Fitting an antibody to the loops of a bacterial ferredoxin

This site posed a problem of mixed chemistry. Small residues left stretches of backbone exposed, and around them lay acidic side chains, arginines and aromatic rings. A binder had to satisfy polar groups as it displaced their water, while fitting an uneven surface.

The target was a bacterial ferredoxin: MRVTVDFDRCASSGTCVQLVPDVFEIRDDGYLYLLNEEPDDARWDDLQEAADSCPTEAISISDG

The starting binder was an antibody Fv: VH: QVQLVESGGGLVKPGGSLRLSCVSSGFTFGDFAMSWVRQAPGGGLEWVANINGLGTLTYYVDSVKGRFTSSRDNTKNSLFLQLNSLRAEDTGIYYCTRLNNLFDNWGQGTLVTVSS VL: DVVLTQSPLSLPVILGQPASISCRSSQSLLNEYGETRLNWFQQRPGQSPRRLIYKVSNRDSGVPERFSGSGSGTDFTLEISRVEAEDVGIYYCMQQHEGPLTFGQGTKVEIK

Modelled complex:
């Protein structure tokens, strides 16, 4: 699977980092970053929860 | 309508402490990172602190590290900045901000004066 | 830290004429994602700052079209195509390329 972050929509709530800390990171510039853009498909449910919890819909997941 | 209202500024001697507060309304406070920005006499702006929506990650400018602590209470829509070991160079207007590419919200500021 | 240097620091302007403010960064603000996170703020007398422009050239909602931003790398410009009386104030560039977030020194715009 492929994960993307829309920096223009980033609210930096921290929920996605809390849910999936090996994929997401908030840095000292205030933006959300991906540590892994192509996580294992086994991670689908965790990443879907992170995307669904994003208050500004900044996180997108696609099958590739 | 979004509002951010700062309070807690005042006159304090060097080495003293103050606790600044910012009460928010008009948006879901816990969803957003918030910042403190200060303005020195003479107009210079300095980003002081940033805290994520959950309150689990904070960043500070080097000049205040170890002396200032930002926190939040999302149940009270409130952002805080604890100012310790204050110095004359900390004098300024302190703004609470929600600043990201979607939103540009600032409070009116609260004045901190550090003087003997 | 990223240092932003504005010029001029004082800008007397004539109503109805164009005005231009320069901001130079101590390092390139182009990141590995192809974004340049250079913003412009206006502070009118007695008011809090207000963002005009984000990511070099994107006007915030409600910002008049007479304000435009341009530039790349280390050199950036804010332009006011026709200065109005309400444009008096101090203008700051600001970077979100890397923490800590930093501002330029400010440019004071006043009517001649």
């Amino acid at each position: 699977m492929r994960v993307t972050v829309d920096f223009d929509r980033c609210a930096s709530s921290g929920t996605c980092v809390q849910l999936v800390p090996d994929v997401f990171e908030i840095r000292d510039d205030g933006y959300l970053y991906l540590l892994n853009e192509e996580p294992d498909d086994a991670r689908w449910d965790d990443l879907q929860e992170a995307a669904d919890s994003c208050p500004t819909e900044a996180i997108s997941i696609s099958d590739g | 309508q979004v509002q951010l209202v700062e309070s807690g500024g005042g006159l304090v001697k060097p080495g003293g402490s103050l606790r600044l507060s910012c009460v928010s309304s008009g948006f879901t406070f816990g969803d957003f990172a918030m910042s403190w920005v200060r303005q020195a006499p003479g107009g210079g702006l300095e980003w002081v602190a940033n805290i994520n929506g959950l309150g689990t990650l904070t960043y500070y400018v080097d000049s205040v590290k170890g002396r200032f602590t930002s926190s939040r209470d999302n149940t009270k829509n409130s952002l805080f900045l604890q100012l310790n070991s204050l110095r004359a160079e900390d004098t300024g207007i302190y703004y609470c901000t929600r600043l990201n590419n979607l939103f540009d919200n600032w409070g009116q500021g609260t004045l901190v004066t550090v003087s003997s | 830290d990223v240092v932003l240097t504005q010029s001029p620091l004082s800008l007397p302007v004539i109503l109805g004429q164009p005005a231009s403010i320069s901001c130079r960064s101590s390092q390139s603000l182009l990141n590995e994602y192809g974004e340049t996170r250079l913003n412009w703020f206006q502070q009118r007398p007695g008011q809090s700052p207000r963002r005009l422009i984000y990511k070099v050239s994107n006007r915030d909602s409600g910002v008049p079209e007479r304000f435009s931003g341009s530039g790349s790398g280390t050199d950036f410009t804010l332009e006011i195509s026709r200065v109005e009386a309400e444009d008096v104030g101090i203008y700051y560039c600001m970077q979100q390329h890397e923490g800590p977030l930093t501002f330029g020194q400010g440019t004071k715009v006043e009517i001649k």

Binder residues carry H: or L: for the heavy or light chain, numbered sequentially along each, and unprefixed residues are the target's. Each trial edited the best design so far, the incumbent, and was compared with it. All structures and outcomes were computed, and none was tested by experiment.

1. H:G30F/H:Y59W/L:G99P made predicted binding far worse. No reliable pose emerged. H:Tyr59 in CDR-H2 had hydrogen-bonded to the Ile26 backbone, L:Gly99 in CDR-L3 had bonded to Asp28 through its own backbone, and H:Gly30 had grazed Ser13. Tryptophan lacks the hydroxyl and proline the amide hydrogen, so either may have cost a bond.

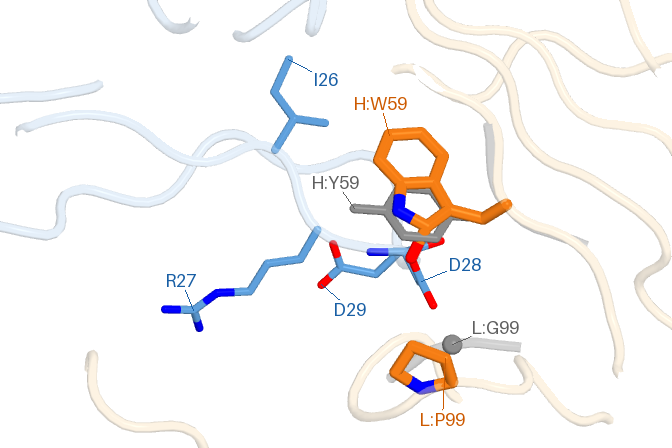
H:Y59W and L:G99P near Ile26, Arg27, Asp28 and Asp29, with old side chains gray, new ones orange and target residues blue. These views use one predicted model apiece and draw its polar contacts as dashes; the text goes by what most predictions agree on, which may be fewer bonds.

2. The binder was changed by H:A33L, and predicted binding improved. This CDR-H1 position kept its backbone bond with Ala11 and its packing on Ser12, while leucine also reached Gly30, probably filling space that alanine had left empty. H:Asn50 and H:Asn52 gained bonds to the Asp28 and Ser13 backbones, respectively. This design became the incumbent.

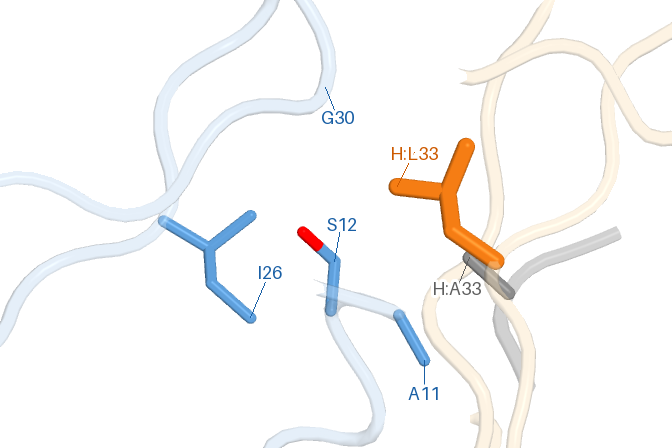
H:A33L near Ala11, Ser12, Ile26 and Gly30.

3. L:E32K was evaluated next, and the result was a far looser predicted binder, with no dependable pose. L:Glu32 in CDR-L1 had only brushed Arg27 and Tyr33. Reversing a charge near an arginine may have introduced repulsion, but such faint contacts hardly explained so large a loss.

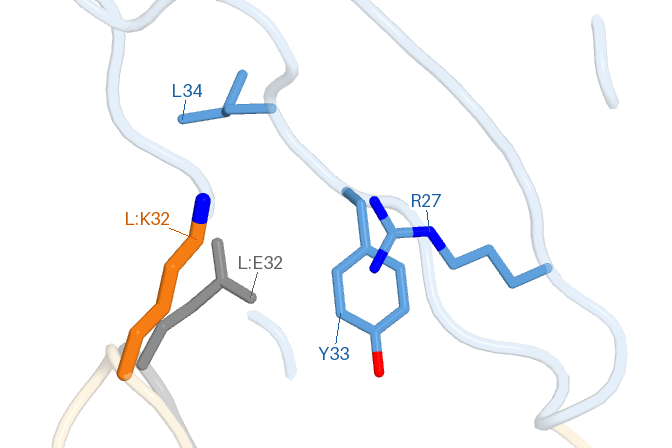
L:E32K near Arg27, Tyr33 and Leu34.

4. Following H:L54G/H:N101Q/H:L102Y, the modelled complex showed greatly impaired binding and no settled pose. H:Leu54 had covered Gly14, Thr15 and Gln18. In CDR-H3, H:Asn101 had hydrogen-bonded to Asp8 and Tyr31, and H:Leu102 had rested on Asp8 and Arg9. With one side chain removed and two enlarged, no single edit could be blamed.

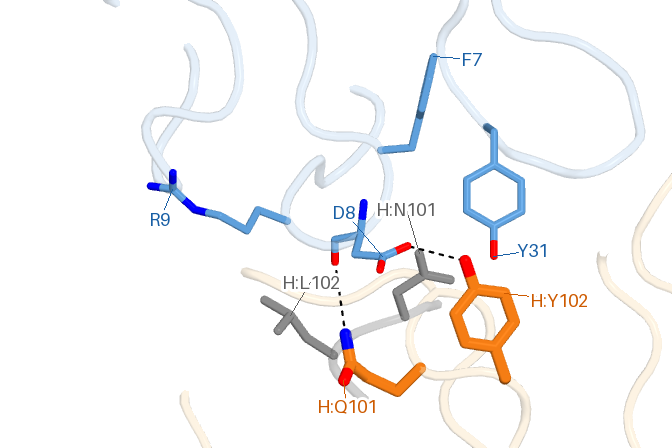
H:N101Q and H:L102Y near Phe7, Asp8, Arg9 and Tyr31.

5. Swapping in H:L99W left predicted binding about level with the incumbent. The CDR-H3 leucine had made no lasting contact, whereas tryptophan lay against Gly30 and Tyr31, and H:Asn100 gained a bond to the Cys10 backbone. The added contact brought no net benefit, and the edit was set aside.

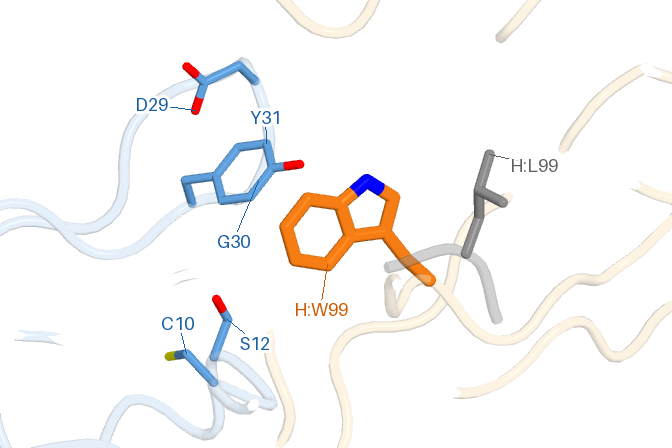
H:L99W near Cys10, Ser12, Asp29, Gly30 and Tyr31.

6. H:L33A/H:N52D/L:H97F made the binder bind worse in the prediction. Returning to alanine gave up Gly30. H:Asp52 touched Gly14 but lost the asparagine's bond to the Ser13 backbone, plausibly because a carboxylate cannot donate a hydrogen bond. L:Phe97, like the histidine, only skimmed Asp29 and Tyr33.

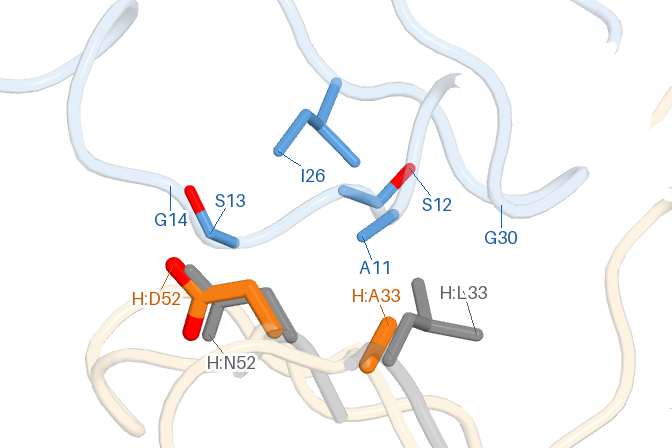
H:L33A and H:N52D near Ala11, Ser12, Ser13, Gly14, Ile26 and Gly30.

7. The binder received H:N52T/H:L99W/H:N100G, and what followed was enhanced predicted binding. Tryptophan now spread over Ala11, Ser12, Gly30 and Tyr31 and hydrogen-bonded to the Asp29 backbone. H:Thr52 traded Ser13 for Ile26, which H:Leu57 released, and H:Gly100 gave up faint contact with Cys10 and Ala11. Since tryptophan alone had been neutral, a flexible glycine next door or the smaller threonine may have let it settle. All three edits were carried forward.

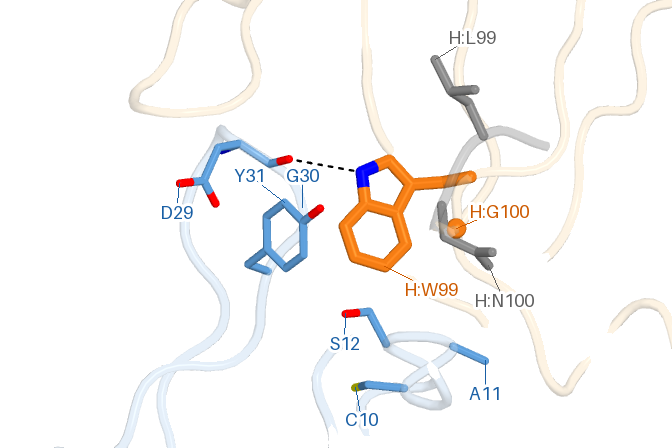
H:L99W and H:N100G near Cys10, Ala11, Ser12, Asp29, Gly30 and Tyr31.

8. L:H97F was tested alone, and the result was predicted to bind about as tightly as the incumbent. Either ring sat at the fringe of Asp29 and Tyr33, though L:Gln96 gained a bond to Tyr31. The edit was not kept, but its neutrality suggested that the heavy-chain edits had caused the loss in trial 6.

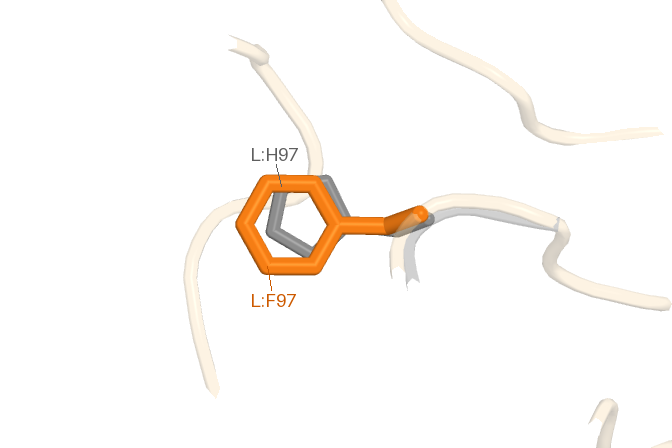
L:H97F, with no target residue close enough to be drawn.

9. After H:Y59R/L:E35D/L:L101F, the complex showed much poorer computed binding. H:Arg59 kept only Asp28, losing the tyrosine's bond to the Ile26 backbone and its packing on Ile26 and Arg27. The shorter L:Asp35 drew back from Phe7, while L:Phe101 still met Asp29. H:Trp99 and H:Asn50 also lost their bonds to the target backbone. Placing a positive charge beside Asp28 evidently did not compensate.

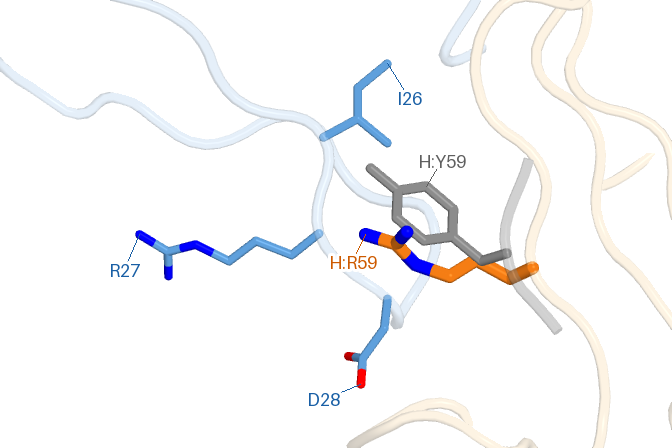
H:Y59R near Ile26, Arg27 and Asp28.

10. With H:N101Q swapped in, the design ended up a far weaker predicted binder. Glutamine kept the hydrogen bond to Tyr31 but lost the one to Asp8, and H:Trp99 slipped off Ala11. The amide chemistry was the same, so the extra methylene probably put the group out of register with its partners.

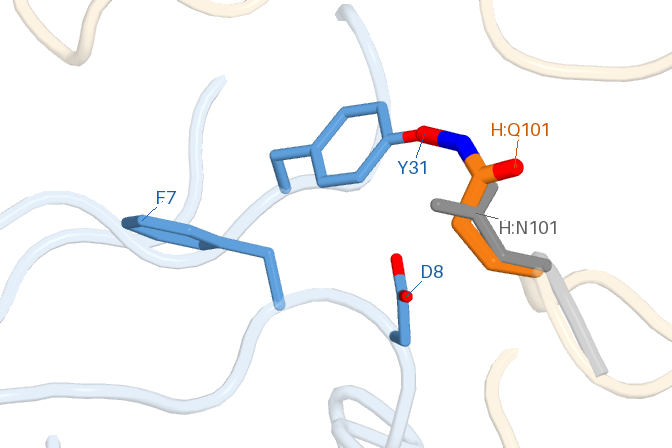
H:N101Q near Phe7, Asp8 and Tyr31.

11. H:F32Y/H:N50S/L:G99D made modelled binding far worse. H:Tyr32 added Thr56 to its Ala11 contact, but H:Ser50 fell short of the Asp28 backbone. L:Asp99 replaced glycine's hydrogen bond to Asp28 with a like charge beside it, a likely source of repulsion. H:Trp99 also lost its hold on Ala11, Ser12 and Asp29.

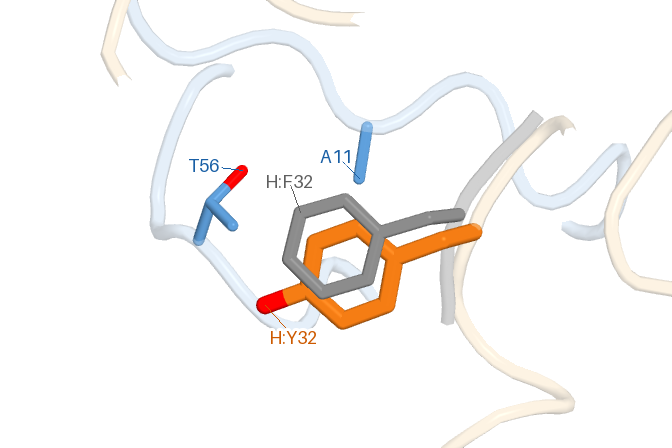
H:F32Y near Ala11 and Thr56.

12. The binder was altered by H:G53Y, and predicted binding fell steeply, leaving no trustworthy pose. This CDR-H2 glycine had made backbone-to-backbone hydrogen bonds with Ser12 and Ser13. So close an approach probably left no room for a ring, and may have required a backbone shape that glycine adopts most easily.

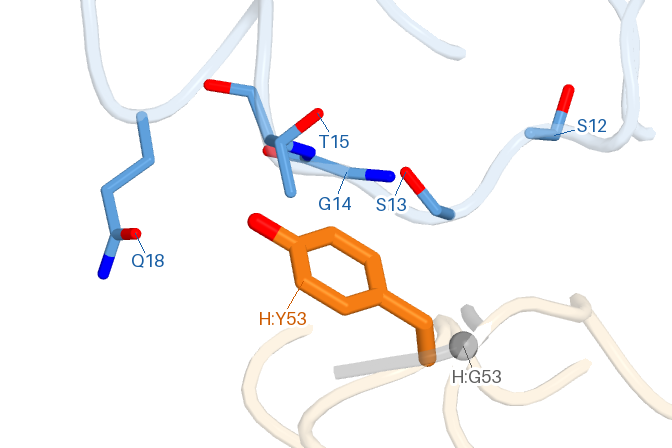
H:G53Y laid onto the earlier design's pose, near Ser12, Ser13, Gly14, Thr15 and Gln18.

13. L:Y33L came under evaluation and gave a much looser binder in the model. L:Tyr33 in CDR-L1 had packed against Phe7 and the target's Tyr33 while bonding to the Leu34 backbone. Leucine retained only Phe7, which L:Glu35 no longer touched. Hydrophobicity alone seemed a poor substitute for a flat ring with a hydroxyl.

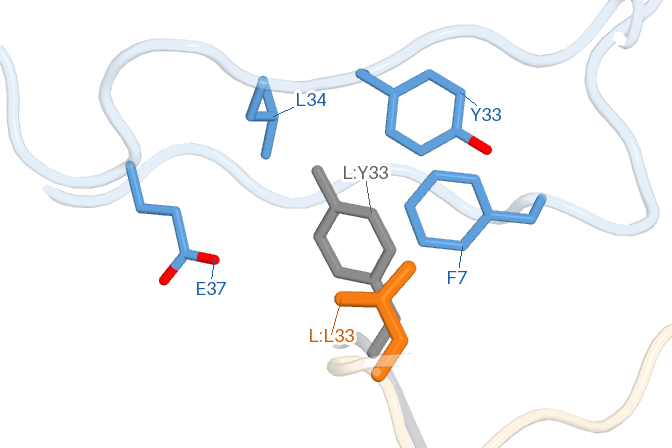
L:Y33L near Phe7, Tyr33, Leu34 and Glu37.

14. Following H:L102G, the complex showed sharply reduced predicted binding. Leucine's packing on Asp8 and Arg9 vanished, and H:Trp99, H:Asn101 and L:Tyr33 each lost contact with part of the target. The side chain may have braced its neighbours as well as covering the nonpolar stems of those charged residues.

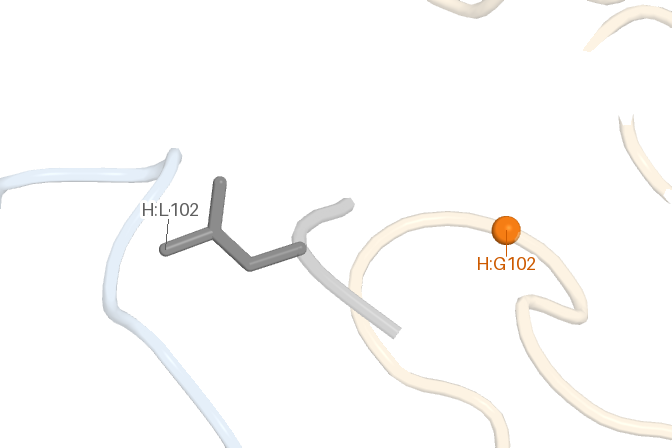
H:L102G, with the old binder laid onto the new pose and no target residue close enough to be drawn.

15. Substituting H:L33R left a far weaker binder by prediction. Arginine kept the Ala11 backbone bond and added hydrogen bonds to Ser12 and the backbones of Cys10 and Gly30. However, H:Trp99 lost Ala11, Ser12 and its Asp29 bond. The new bonds apparently could not pay for burying a charge and disturbing the tryptophan.

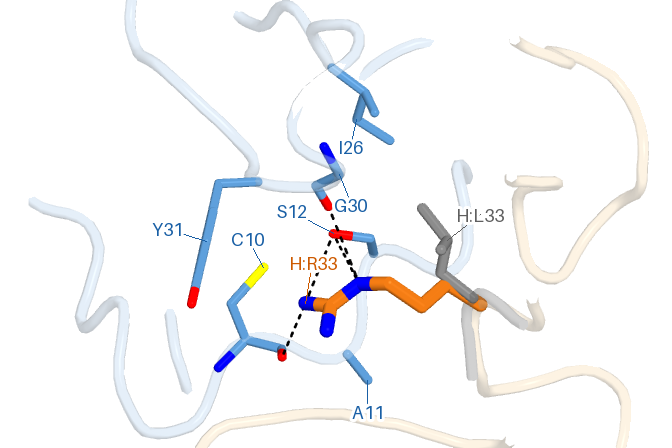
H:L33R near Cys10, Ala11, Ser12, Ile26, Gly30 and Tyr31.

16. H:G53L/L:R37P/L:Y54F made predicted binding far worse, and no clear pose was found. Leucine probably crowded Ser12 and Ser13, as inferred for tyrosine in trial 12. L:Arg37 had packed on Tyr31 and bonded to Tyr33, a reach that proline lacks, while framework L:Tyr54 had only grazed Asp8. The effects could not be separated.

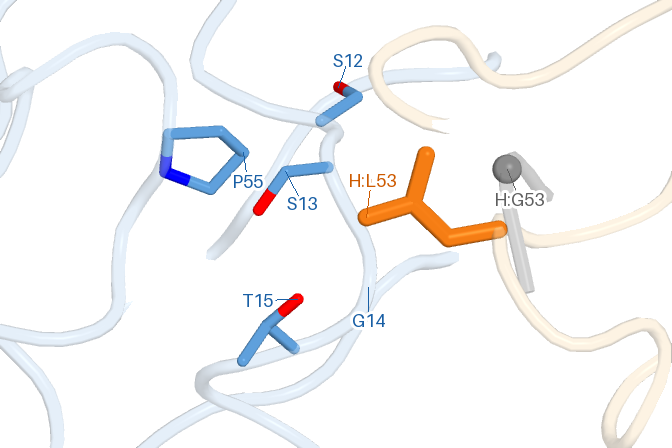
H:G53L near Ser12, Ser13, Gly14, Thr15 and Pro55.

17. The binder was changed by L:Q96K/L:H97F/L:L101P, and predicted binding strengthened. L:Lys96 kept the Tyr31 contact and reached Asp29, whose charge suited it. L:Pro101 stayed on Asp29, and L:Phe97 remained peripheral. L:Gly99 lost its bond to Asp28, but L:Glu98 gained a salt bridge with Arg27, suggesting that CDR-L3 had rearranged. The gain belonged to the set, and all three edits were kept.

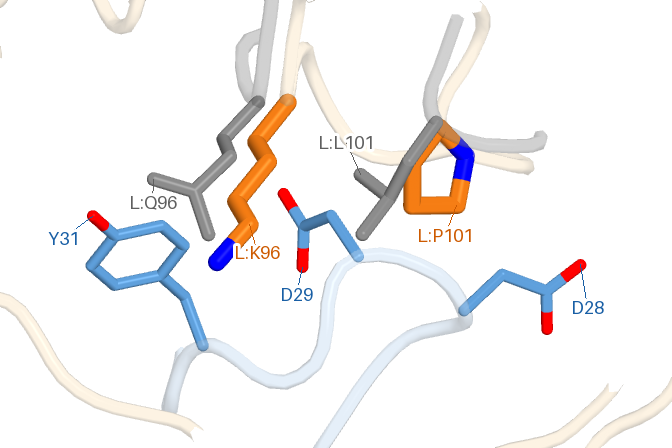
L:Q96K and L:L101P near Asp28, Asp29 and Tyr31.

The design from trial 17 was the best overall, with a confidently modelled interface and far better predicted binding than the start. It carried H:A33L/H:N52T/H:L99W/H:N100G and L:Q96K/L:H97F/L:L101P.

Its sequence was: VH: QVQLVESGGGLVKPGGSLRLSCVSSGFTFGDFLMSWVRQAPGGGLEWVANITGLGTLTYYVDSVKGRFTSSRDNTKNSLFLQLNSLRAEDTGIYYCTRWGNLFDNWGQGTLVTVSS VL: DVVLTQSPLSLPVILGQPASISCRSSQSLLNEYGETRLNWFQQRPGQSPRRLIYKVSNRDSGVPERFSGSGSGTDFTLEISRVEAEDVGIYYCMQKFEGPPTFGQGTKVEIK

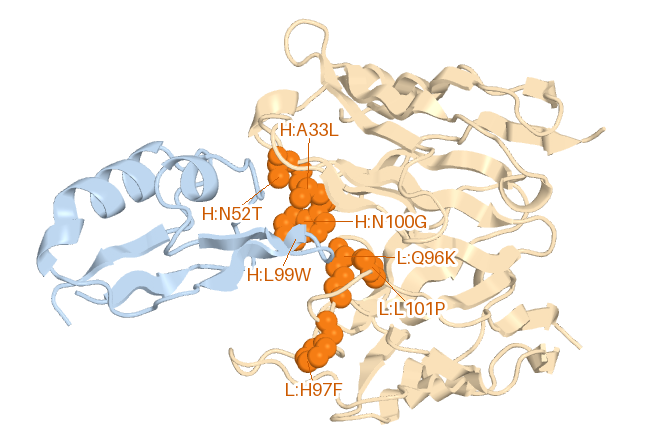
The final complex, with the target pale blue, the binder pale orange and side chains that differ from the start as orange spheres.

The predictions favored close backbone pairing along Ala11 to Ser13, with glycine at H:53 and a mid-sized hydrophobe, leucine, at H:33. Around Asp8 they favored the short amide of H:Asn101 and the nonpolar bulk of H:Leu102. The aromatic patch of Phe7 and Tyr33 suited the ring and hydroxyl of L:Tyr33, and H:Tyr59 appeared to play a similar part at Ile26, though it was never changed alone.

Some preferences emerged only in combination. Tryptophan at H:99 helped cover Ala11, Ser12, Gly30 and Tyr31 alongside H:Thr52 and H:Gly100, and the acidic Asp28–Asp29 loop was best met by a CDR-L3 bearing L:Lys96 and L:Pro101. The predictions argued against bulk at H:53, arginine at H:33, a longer amide at H:101, stripping H:102 or reversing the charge at L:32, and less certainly against an acid beside Asp28. Added contacts were a poor guide when they came at a neighbour's expense.